Scientist: The target is dihydrofolate reductase from Ureaplasma: MLKLIWCQTLNGGISKNNKLPWYIKEELDHFYKTTKNHKIIMGKNTFDSLDQKPLNNRTNIIFSSIMQTPEDESYFVTNDFQQVLNDAKKEDIFIIGGKELFDIFLAYADVLIVSVLKDYYDCDLYMKVDYNNFNLDKQDVYDNFIVNYYSNKKEK

The starting minibinder is: MREERFEIELDDGSIAIADAKIKREKDGDGNPLWVVEAEVEFDDNGRGKRKQPLFLRFKKKQSDEKIKEYLKDLIEFIRFQ

This is the structural model for those sequences.
């Protein structure tokens, strides 16, 4: 399944100056537990925000037309959109950001996993998602955020 | 397990009705989990009544007042997406 996972403010804010304006340990733990042992796909700006450090215990894939896979294969690079969709039929693949990558893959998403923060954070980049094609299946409630789980209504 | 009917005043002054089953369960690690299974009914911005199942999972026991606050927040979030 193709899965999109992100954390946002109530009004959809996801970053300020290409960085998360928050640090919430339980949300990071949720993200780790959800994505652990899976393929994760991110854009170059998101990878740069991690100081180009691959995330542990996951297969790191950078979606880029200008980067190359390093010889040590500590991460992989692709620009093959259709191959990502084909691979998502065989295994769970997580799109982890940023906004451009979410916008590209949203129309093909099987699952959205959205952490919604309770506190205000000033943001300059926002997700705007049409949830009409999704069912809201369940919610995990934390002290400072709620995780909403959505599944696509599309018939197969 | 207990059953409650909540009346929830939304930001526009309309009333949502939530029929909730509140129960204690355990997560996969054996830790306590409080689950609220609710069928909520609310006005979908003047387009008629909408029914929405909600499945809230809490790590801590919640008062009915807190459950209503979380349900309101979720209903408002759904209405304005």
């Amino acid at each position: 399944m193709l899965k999109l996972i992100w954390c946002q403010t109530l009004n959809g804010g996801i970053s300020k100056n290409n960085k998360l304006p928050w640090y919430i340990k339980e949300e990071l733990d949720h993200f780790y537990k959800t994505t652990k042992n899976h393929k994760i796909i991110m854009g170059k700006n998101t990878f740069d925000s991690l100081d180009q450090k691959p995330l542990n215990n996951r297969t790191n894939i950078i979606f880029s037309s200008i980067m190359q896979t390093p010889e040590d294969e500590s991460y992989f690079v692709t620009n093959d959109f259709q191959q990502v969709l084909n691979d998502a039929k065989k295994e769970d693949i997580f799109i982890i950001g940023g906004k451009e990558l979410f916008d590209i893959f949203l129309a093909y998403a099987d699952v959205l996993i959205v952490s919604v923060l309770k506190d205000y954070y000033d943001c300059d980049l926002y997700m705007k998602v049409d949830y009409n094609n999704f069912n809201l299946d369940k919610q995990d409630v934390y002290d400072n955020f709620i995780v909403n789980y959505y599944s696509n209504k599309k018939e197969k | 397990m207990r059953e409650e009917r909540f009346e929830i005043e939304l930001d526009d002054g309309s009333i949502a009705i939530a029929d909730a089953k509140i129960k204690r369960e355990k997560d996969g690690d054996g830790n306590p989990l409080w689950v609220v299974e609710a069928e909520v009914e609310f006005d979908d911005n003047g387009r008629g009544k909408r029914k929405q199942p909600l499945f809230l999972r809490f790590k801590k026991k919640q008062s009915d007042e807190k459950i209503k606050e979380y349900l309101k927040d979720l209903i408002e979030f759904i209405r304005f997406q």

Colleague: All structures and binding outcomes here are computed predictions, not measurements.

Scientist: The first trial is K51Q/R57V. On binder strand 4, K51 has no lasting target contact. R57 makes backbone hydrogen bonds with target Q139 and V141, forms a salt bridge with D140, and rests against K138 despite their like charges. Is binding predicted to drop?

Colleague: Yes, it's predicted to drop sharply, and no reliable bound arrangement emerges. Losing the salt bridge may matter, but the swaps aren't tested separately.

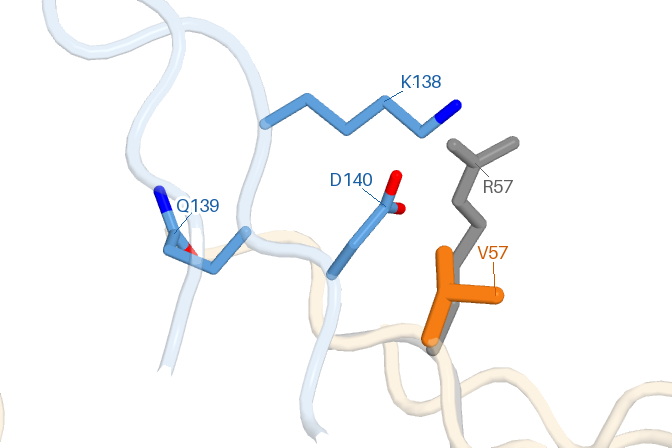
Binder R57V near target K138, Q139 and D140, with the old side chain gray, the new one orange and target residues blue. Here and below, any dashes link polar atoms that lie close in one sampled model; the discussion ignores those that don't recur across predictions.

Scientist: What happens to binding with R57P alone, replacing that same arginine beside target D140?

Colleague: It likely goes far down, and the binder's placement becomes uncertain. Proline lacks both the positive charge and the backbone NH, so it probably disrupts strand pairing as well as the salt bridge.

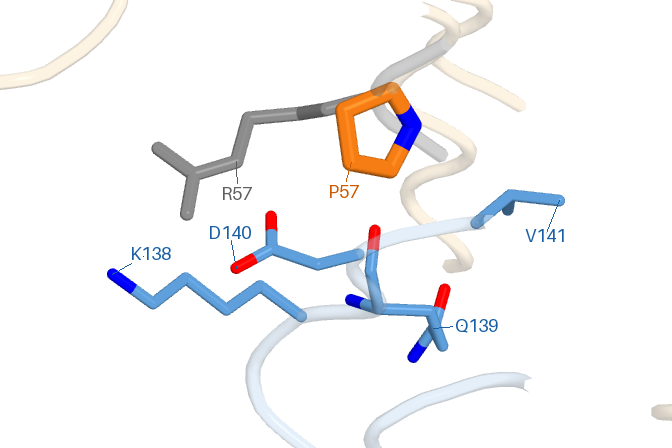
Binder R57P overlaid on the earlier design's pose, with target K138, Q139, D140 and V141.

Scientist: Binder L56 touches target V141, and F77, on binder helix 1, touches target V116. Is L56Q/F77N an upgrade or a downgrade?

Colleague: A large predicted downgrade, without a dependable model of the complex. Both swaps put polar amides where hydrophobic side chains meet valines, so either could be responsible.

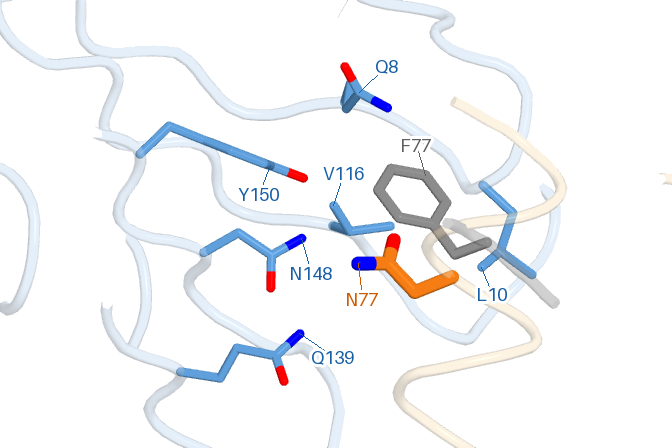
Binder F77N among target Q8, L10, V116, Q139, N148 and Y150.

Scientist: Binder F55 lies against target K138 and hydrogen-bonds through its backbone to Q139. Is binding preserved, improved or reduced following F55E/F77N, which also replaces the ring on target V116?

Colleague: Reduced, in the prediction, and the docking is unresolved. Glutamate might attract target K138, but any such gain apparently fails to offset removing the aromatic rings. Their separate costs are unknown.

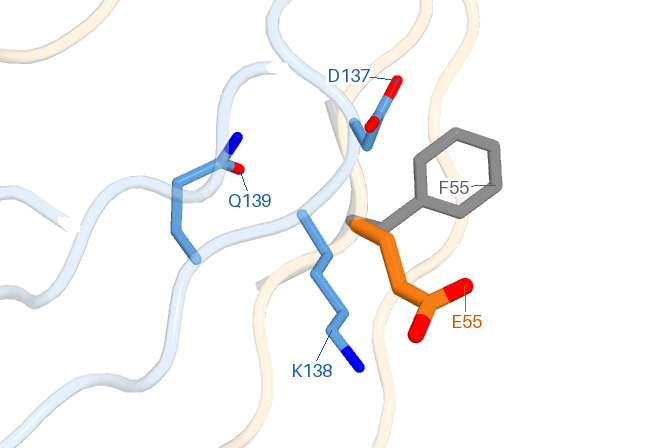
Binder F55E beside target D137, K138 and Q139.

Scientist: On the binder helix, Y70 hydrogen-bonds to target K118 and presses against K118, V141 and I146. Explain what Y70N does to binding.

Colleague: It greatly enhances predicted binding, so this becomes the working design. N70 keeps the hydrogen bond to target K118 and the contact with V141. Binder L74 now reaches target I146, while binder F77 and F80 reach target L10. The smaller side chain may let the helix settle more snugly along the target.

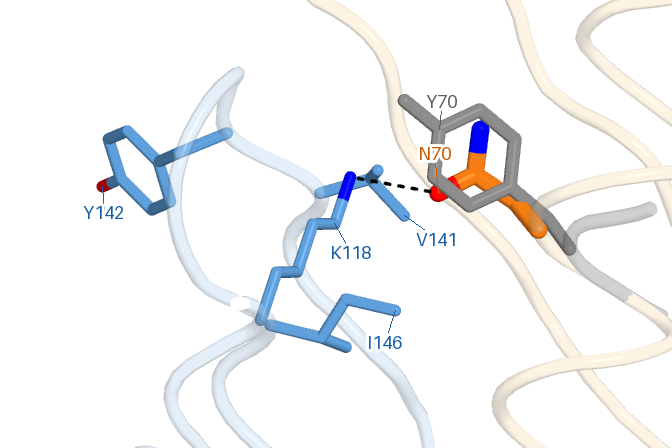
Binder Y70N with target K118, V141, Y142 and I146.

Scientist: I'm deciding whether to order L74H. That helix leucine sits against target Q139 and I146. Does the variant bind better or worse than the working design?

Colleague: Much worse, by prediction. H74 touches and hydrogen-bonds to target Q139 but gives up I146. Contacts shift along the binder strand, and binder Q81 loses a hydrogen bond to target Y150. A polar contact seems a poor substitute for leucine's hydrophobic fit here.

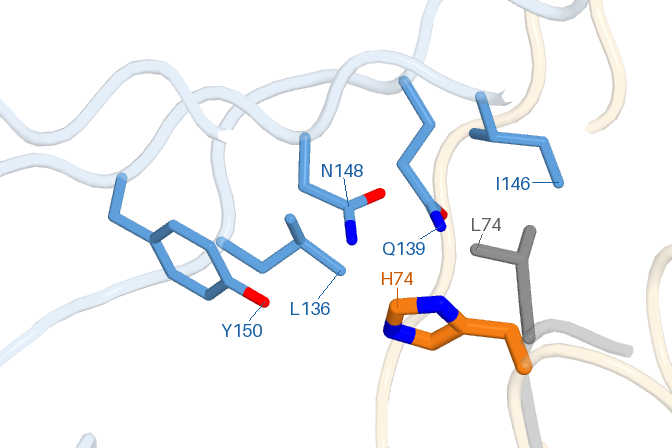
Binder L74H among target L136, Q139, I146, N148 and Y150.

Scientist: Assume K49I/F77Y is introduced. Binder K49, on strand 4, has no regular target partner, while F77 touches target L10 and V116. Is binding predicted to drop?

Colleague: No, it's predicted to rise, and both swaps join the working design. Y77 retains those contacts and adds a hydrogen bond to target Q8, while I49 still has no regular partner. The added hydroxyl is a plausible explanation, though this trial doesn't isolate it.

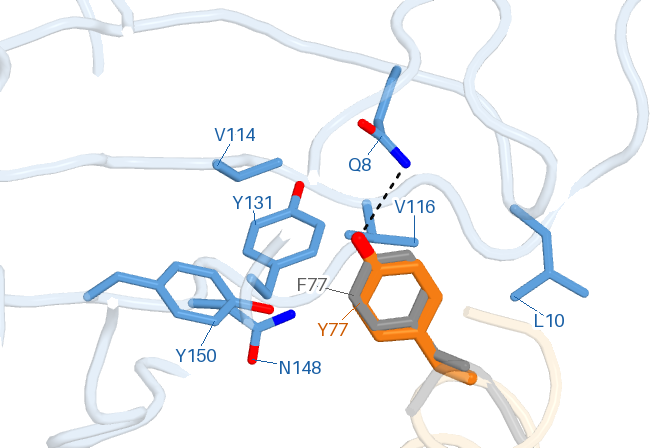
Binder F77Y with target Q8, L10, V116, Y150 and their neighbors.

Scientist: What happens to binding in R57W/F58V? Binder R57 pairs with target D140, and its neighbor F58 leans on target V141.

Colleague: It likely falls steeply, with no trustworthy pose to inspect. Tryptophan can't form the salt bridge, and valine offers less packing surface than phenylalanine. Either loss could contribute.

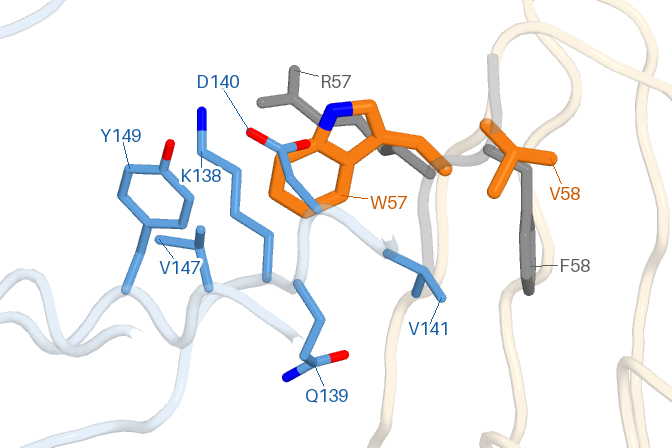
Binder R57W/F58V overlaid on the earlier design's pose, near target K138, Q139, D140 and V141.

Scientist: Is R57G an upgrade or a downgrade? It removes the side chain that meets target K138 and D140.

Colleague: A severe predicted downgrade, and the binder has no clear placement. Glycine gives up those side-chain interactions, and its flexibility probably loosens the strand too.

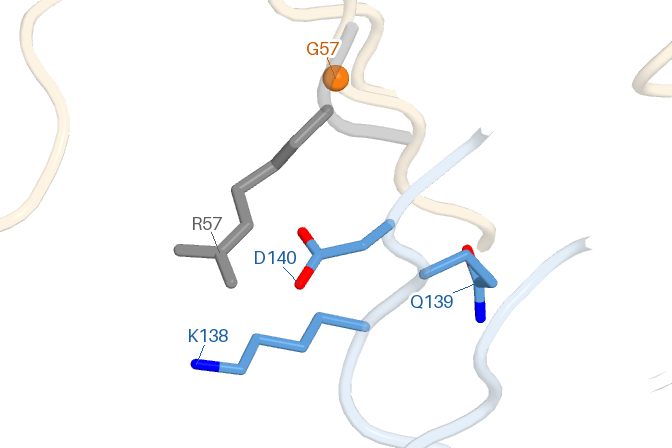
Binder R57G overlaid on the earlier design's pose, beside target K138, Q139 and D140.

Scientist: R57D reverses the charge next to target K138 and D140. Is binding preserved, improved or reduced?

Colleague: Predicted binding is greatly reduced, and the bound geometry is uncertain. Aspartate could attract target K138, but it is short and would repel D140. That suggests complementing D140 matters more than relieving the like charge near K138.

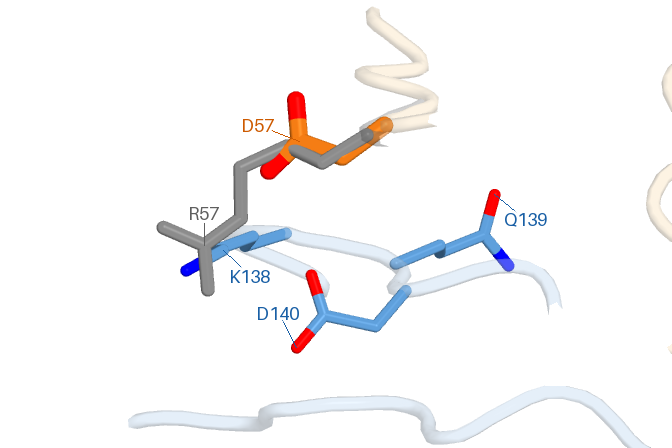
Binder R57D near target K138, Q139 and D140.

Scientist: The binder's terminal residue, Q81, touches target Y131 and hydrogen-bonds to Y150. Explain what Q81N does.

Colleague: It impairs predicted binding. N81 only grazes target Y131, and the bond to Y150 is gone. The same amide on a side chain one carbon shorter apparently can't reach.

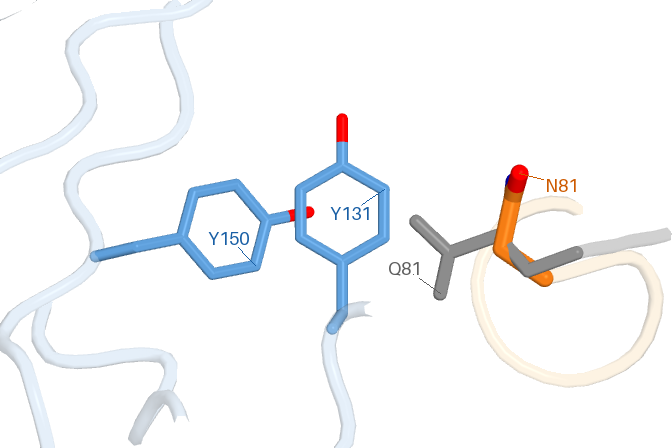
Binder Q81N beside target Y131 and Y150.

Scientist: I'm considering ordering L54K. This strand leucine only brushes target L136 and Q139. Is the variant better or worse than the working design?

Colleague: It's expected to bind far worse, and no convincing complex emerges. Such light contacts don't explain that. A charge near target L136 may be unfavorable, or the leucine may support the binder's own fold.

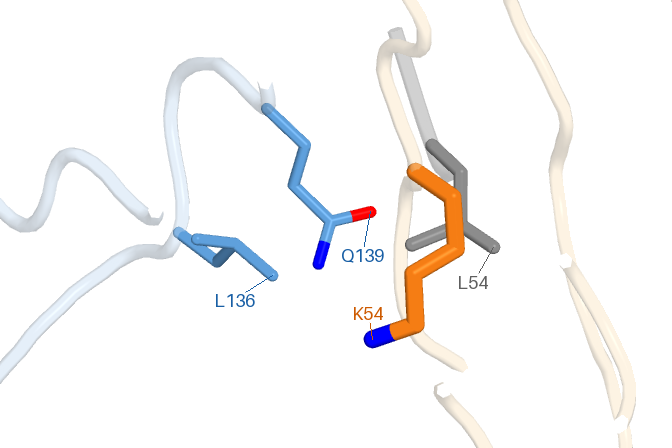
Binder L54K near target L136 and Q139.

Scientist: Suppose Q81Y replaces the glutamine that meets target Y131 and Y150. Is binding predicted to drop?

Colleague: Yes, it's predicted to drop. Y81 still lies against target Y131 and hydrogen-bonds to Q8, but no longer to Y150. Both asparagine and tyrosine lose that bond, which suggests glutamine's reach and geometry suit this spot.

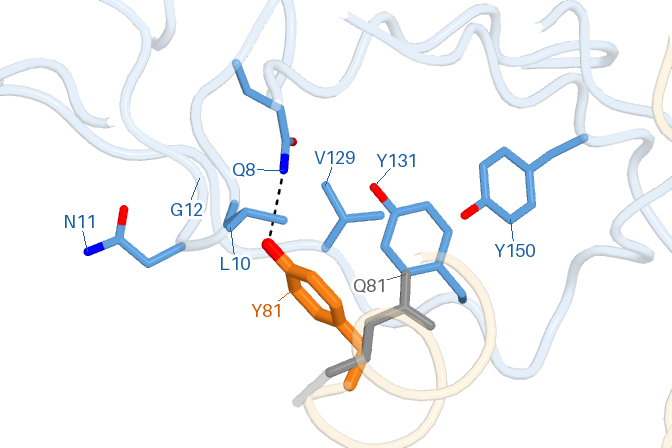
Binder Q81Y with target Q8, Y131, Y150 and nearby residues.

Scientist: On the binder helix, D73 makes only glancing contact with target K118. What happens to binding in D73I?

Colleague: It likely goes up a great deal, and D73I enters the working design. I73 nestles against target K118 and I146, probably because a hydrocarbon side chain suits both lysine's carbon stem and isoleucine. Binder L56, N70 and E76 gain contacts with target Q139, I146 and L10, respectively. Binder Y77 leaves target L10, and binder K59 no longer sits near the like-charged target K33.

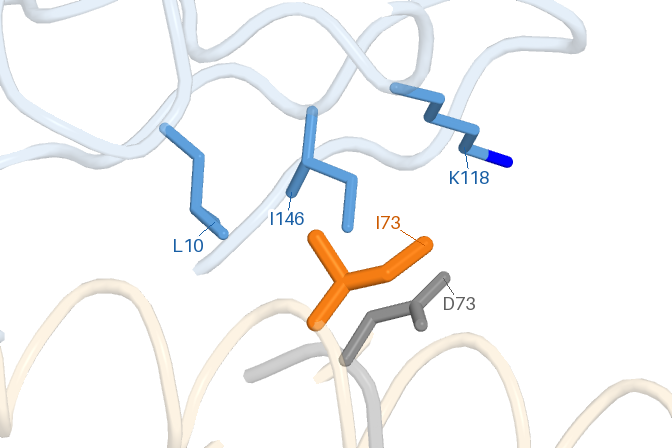
Binder D73I with target L10, K118 and I146.

Scientist: Binder L56 now touches target Q139 and V141, and R57 still meets target K138 and D140. Is L56N/R57L an upgrade or a downgrade?

Colleague: A predicted downgrade. N56 keeps only target V141. L57 preserves the backbone hydrogen bonds but loses target K138 and D140, and binder E76 comes off target L10. Strand pairing can therefore survive without arginine in this design, though the lost side-chain contacts at either position probably carry a cost.

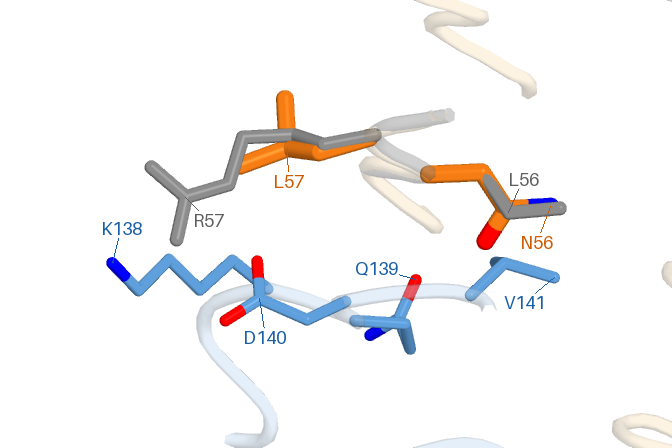
Binder L56N/R57L along target K138, Q139, D140 and V141.

Scientist: L56N/Y77T combines that leucine swap with a helix swap. In the working design, Y77 lies against target V116, N148 and Y150, and its hydrogen bond now goes to Y150. Is binding preserved, improved or reduced?

Colleague: Heavily reduced, according to the prediction. N56 touches target V141 and hydrogen-bonds to Q139, but T77 retains only target V116, and binder E76 again loses target L10. Threonine seems too small to replace the ring, although neither swap is tested alone.

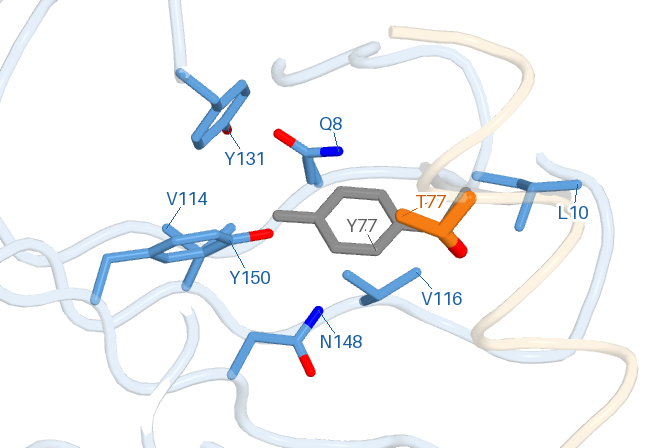
Binder Y77T with target V116, N148, Y150 and surrounding residues.

Scientist: Explain what L56I does, where the binder's leucine meets target Q139 and V141.

Colleague: It leaves predicted binding about unchanged, so the working design keeps leucine. I56 touches target Q139 but not V141. A hydrophobic side chain of similar size appears sufficient, even with different branching.

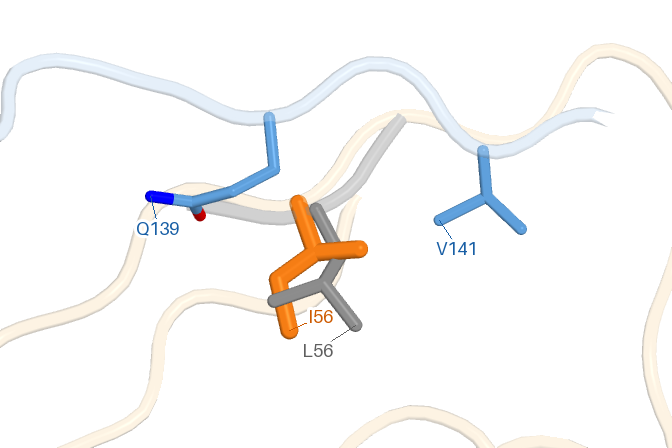
Binder L56I beside target Q139 and V141.

Scientist: I'm weighing an order for N70E. Binder N70 hydrogen-bonds to target K118 and contacts V141 and I146. Does the variant bind better or worse?

Colleague: Worse, as modelled, even though E70 forms a salt bridge with target K118 and keeps V141. It loses target I146, and binder K66 now sits near the like-charged target K118. Binder Y77 trades target N148 for Q8 and L10, while binder L56 and E76 lose target Q139 and L10, respectively. Like tyrosine, glutamate may be too long for the helix to sit at its best.

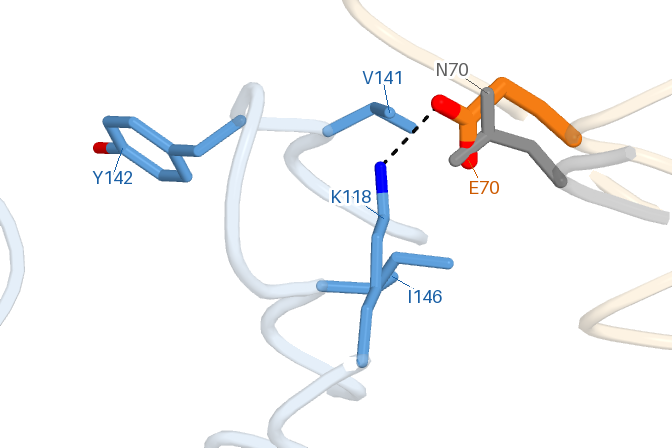
Binder N70E with target K118, V141, Y142 and I146.

Scientist: Which design is best overall?

Colleague: The one carrying K49I/Y70N/D73I/F77Y. It's predicted to bind far better than the start, with a confidently modelled interface.

Its sequence is: MREERFEIELDDGSIAIADAKIKREKDGDGNPLWVVEAEVEFDDNGRGIRKQPLFLRFKKKQSDEKIKENLKILIEYIRFQ

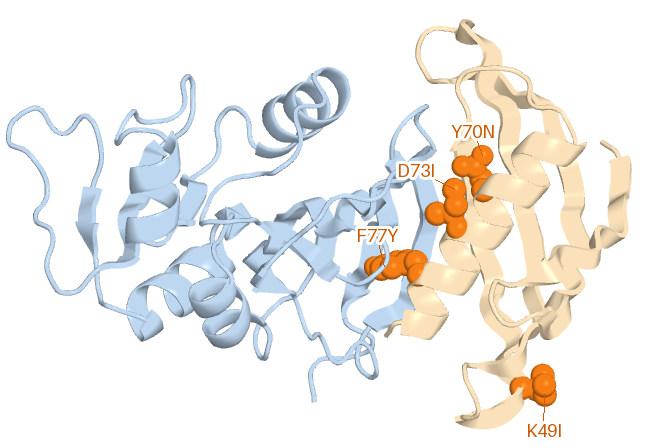
The whole final complex, with the target pale blue, the binder pale orange and side chains that differ from the start as orange spheres.

Scientist: What does this target want from a binder?

Colleague: The predictions favor a paired strand beside a closely fitting helix. On the strand, binder F55 and R57 bond to the target backbone at Q139 and V141, and arginine also complements target D140. Keep the surrounding binder positions hydrophobic: leucine at 54, leucine or isoleucine at 56, and probably phenylalanine at 55 and 58, which change only in paired swaps.

On the helix, they favor a compact asparagine at 70 for target K118, and hydrophobic I73 and L74 around target I146. Tyrosine at 77 covers target V116, N148 and Y150, while binder E76 and F80 rest on target L10. At the binder's tip, glutamine at 81 reaches target Y131 and Y150.

They disfavor replacing binder R57, putting lysine at 54 or histidine at 74, and shortening or enlarging Q81. Variants with a small polar residue at 77 also fare poorly. A new hydrogen bond or salt bridge isn't expected to help here when it comes at the cost of the surrounding fit.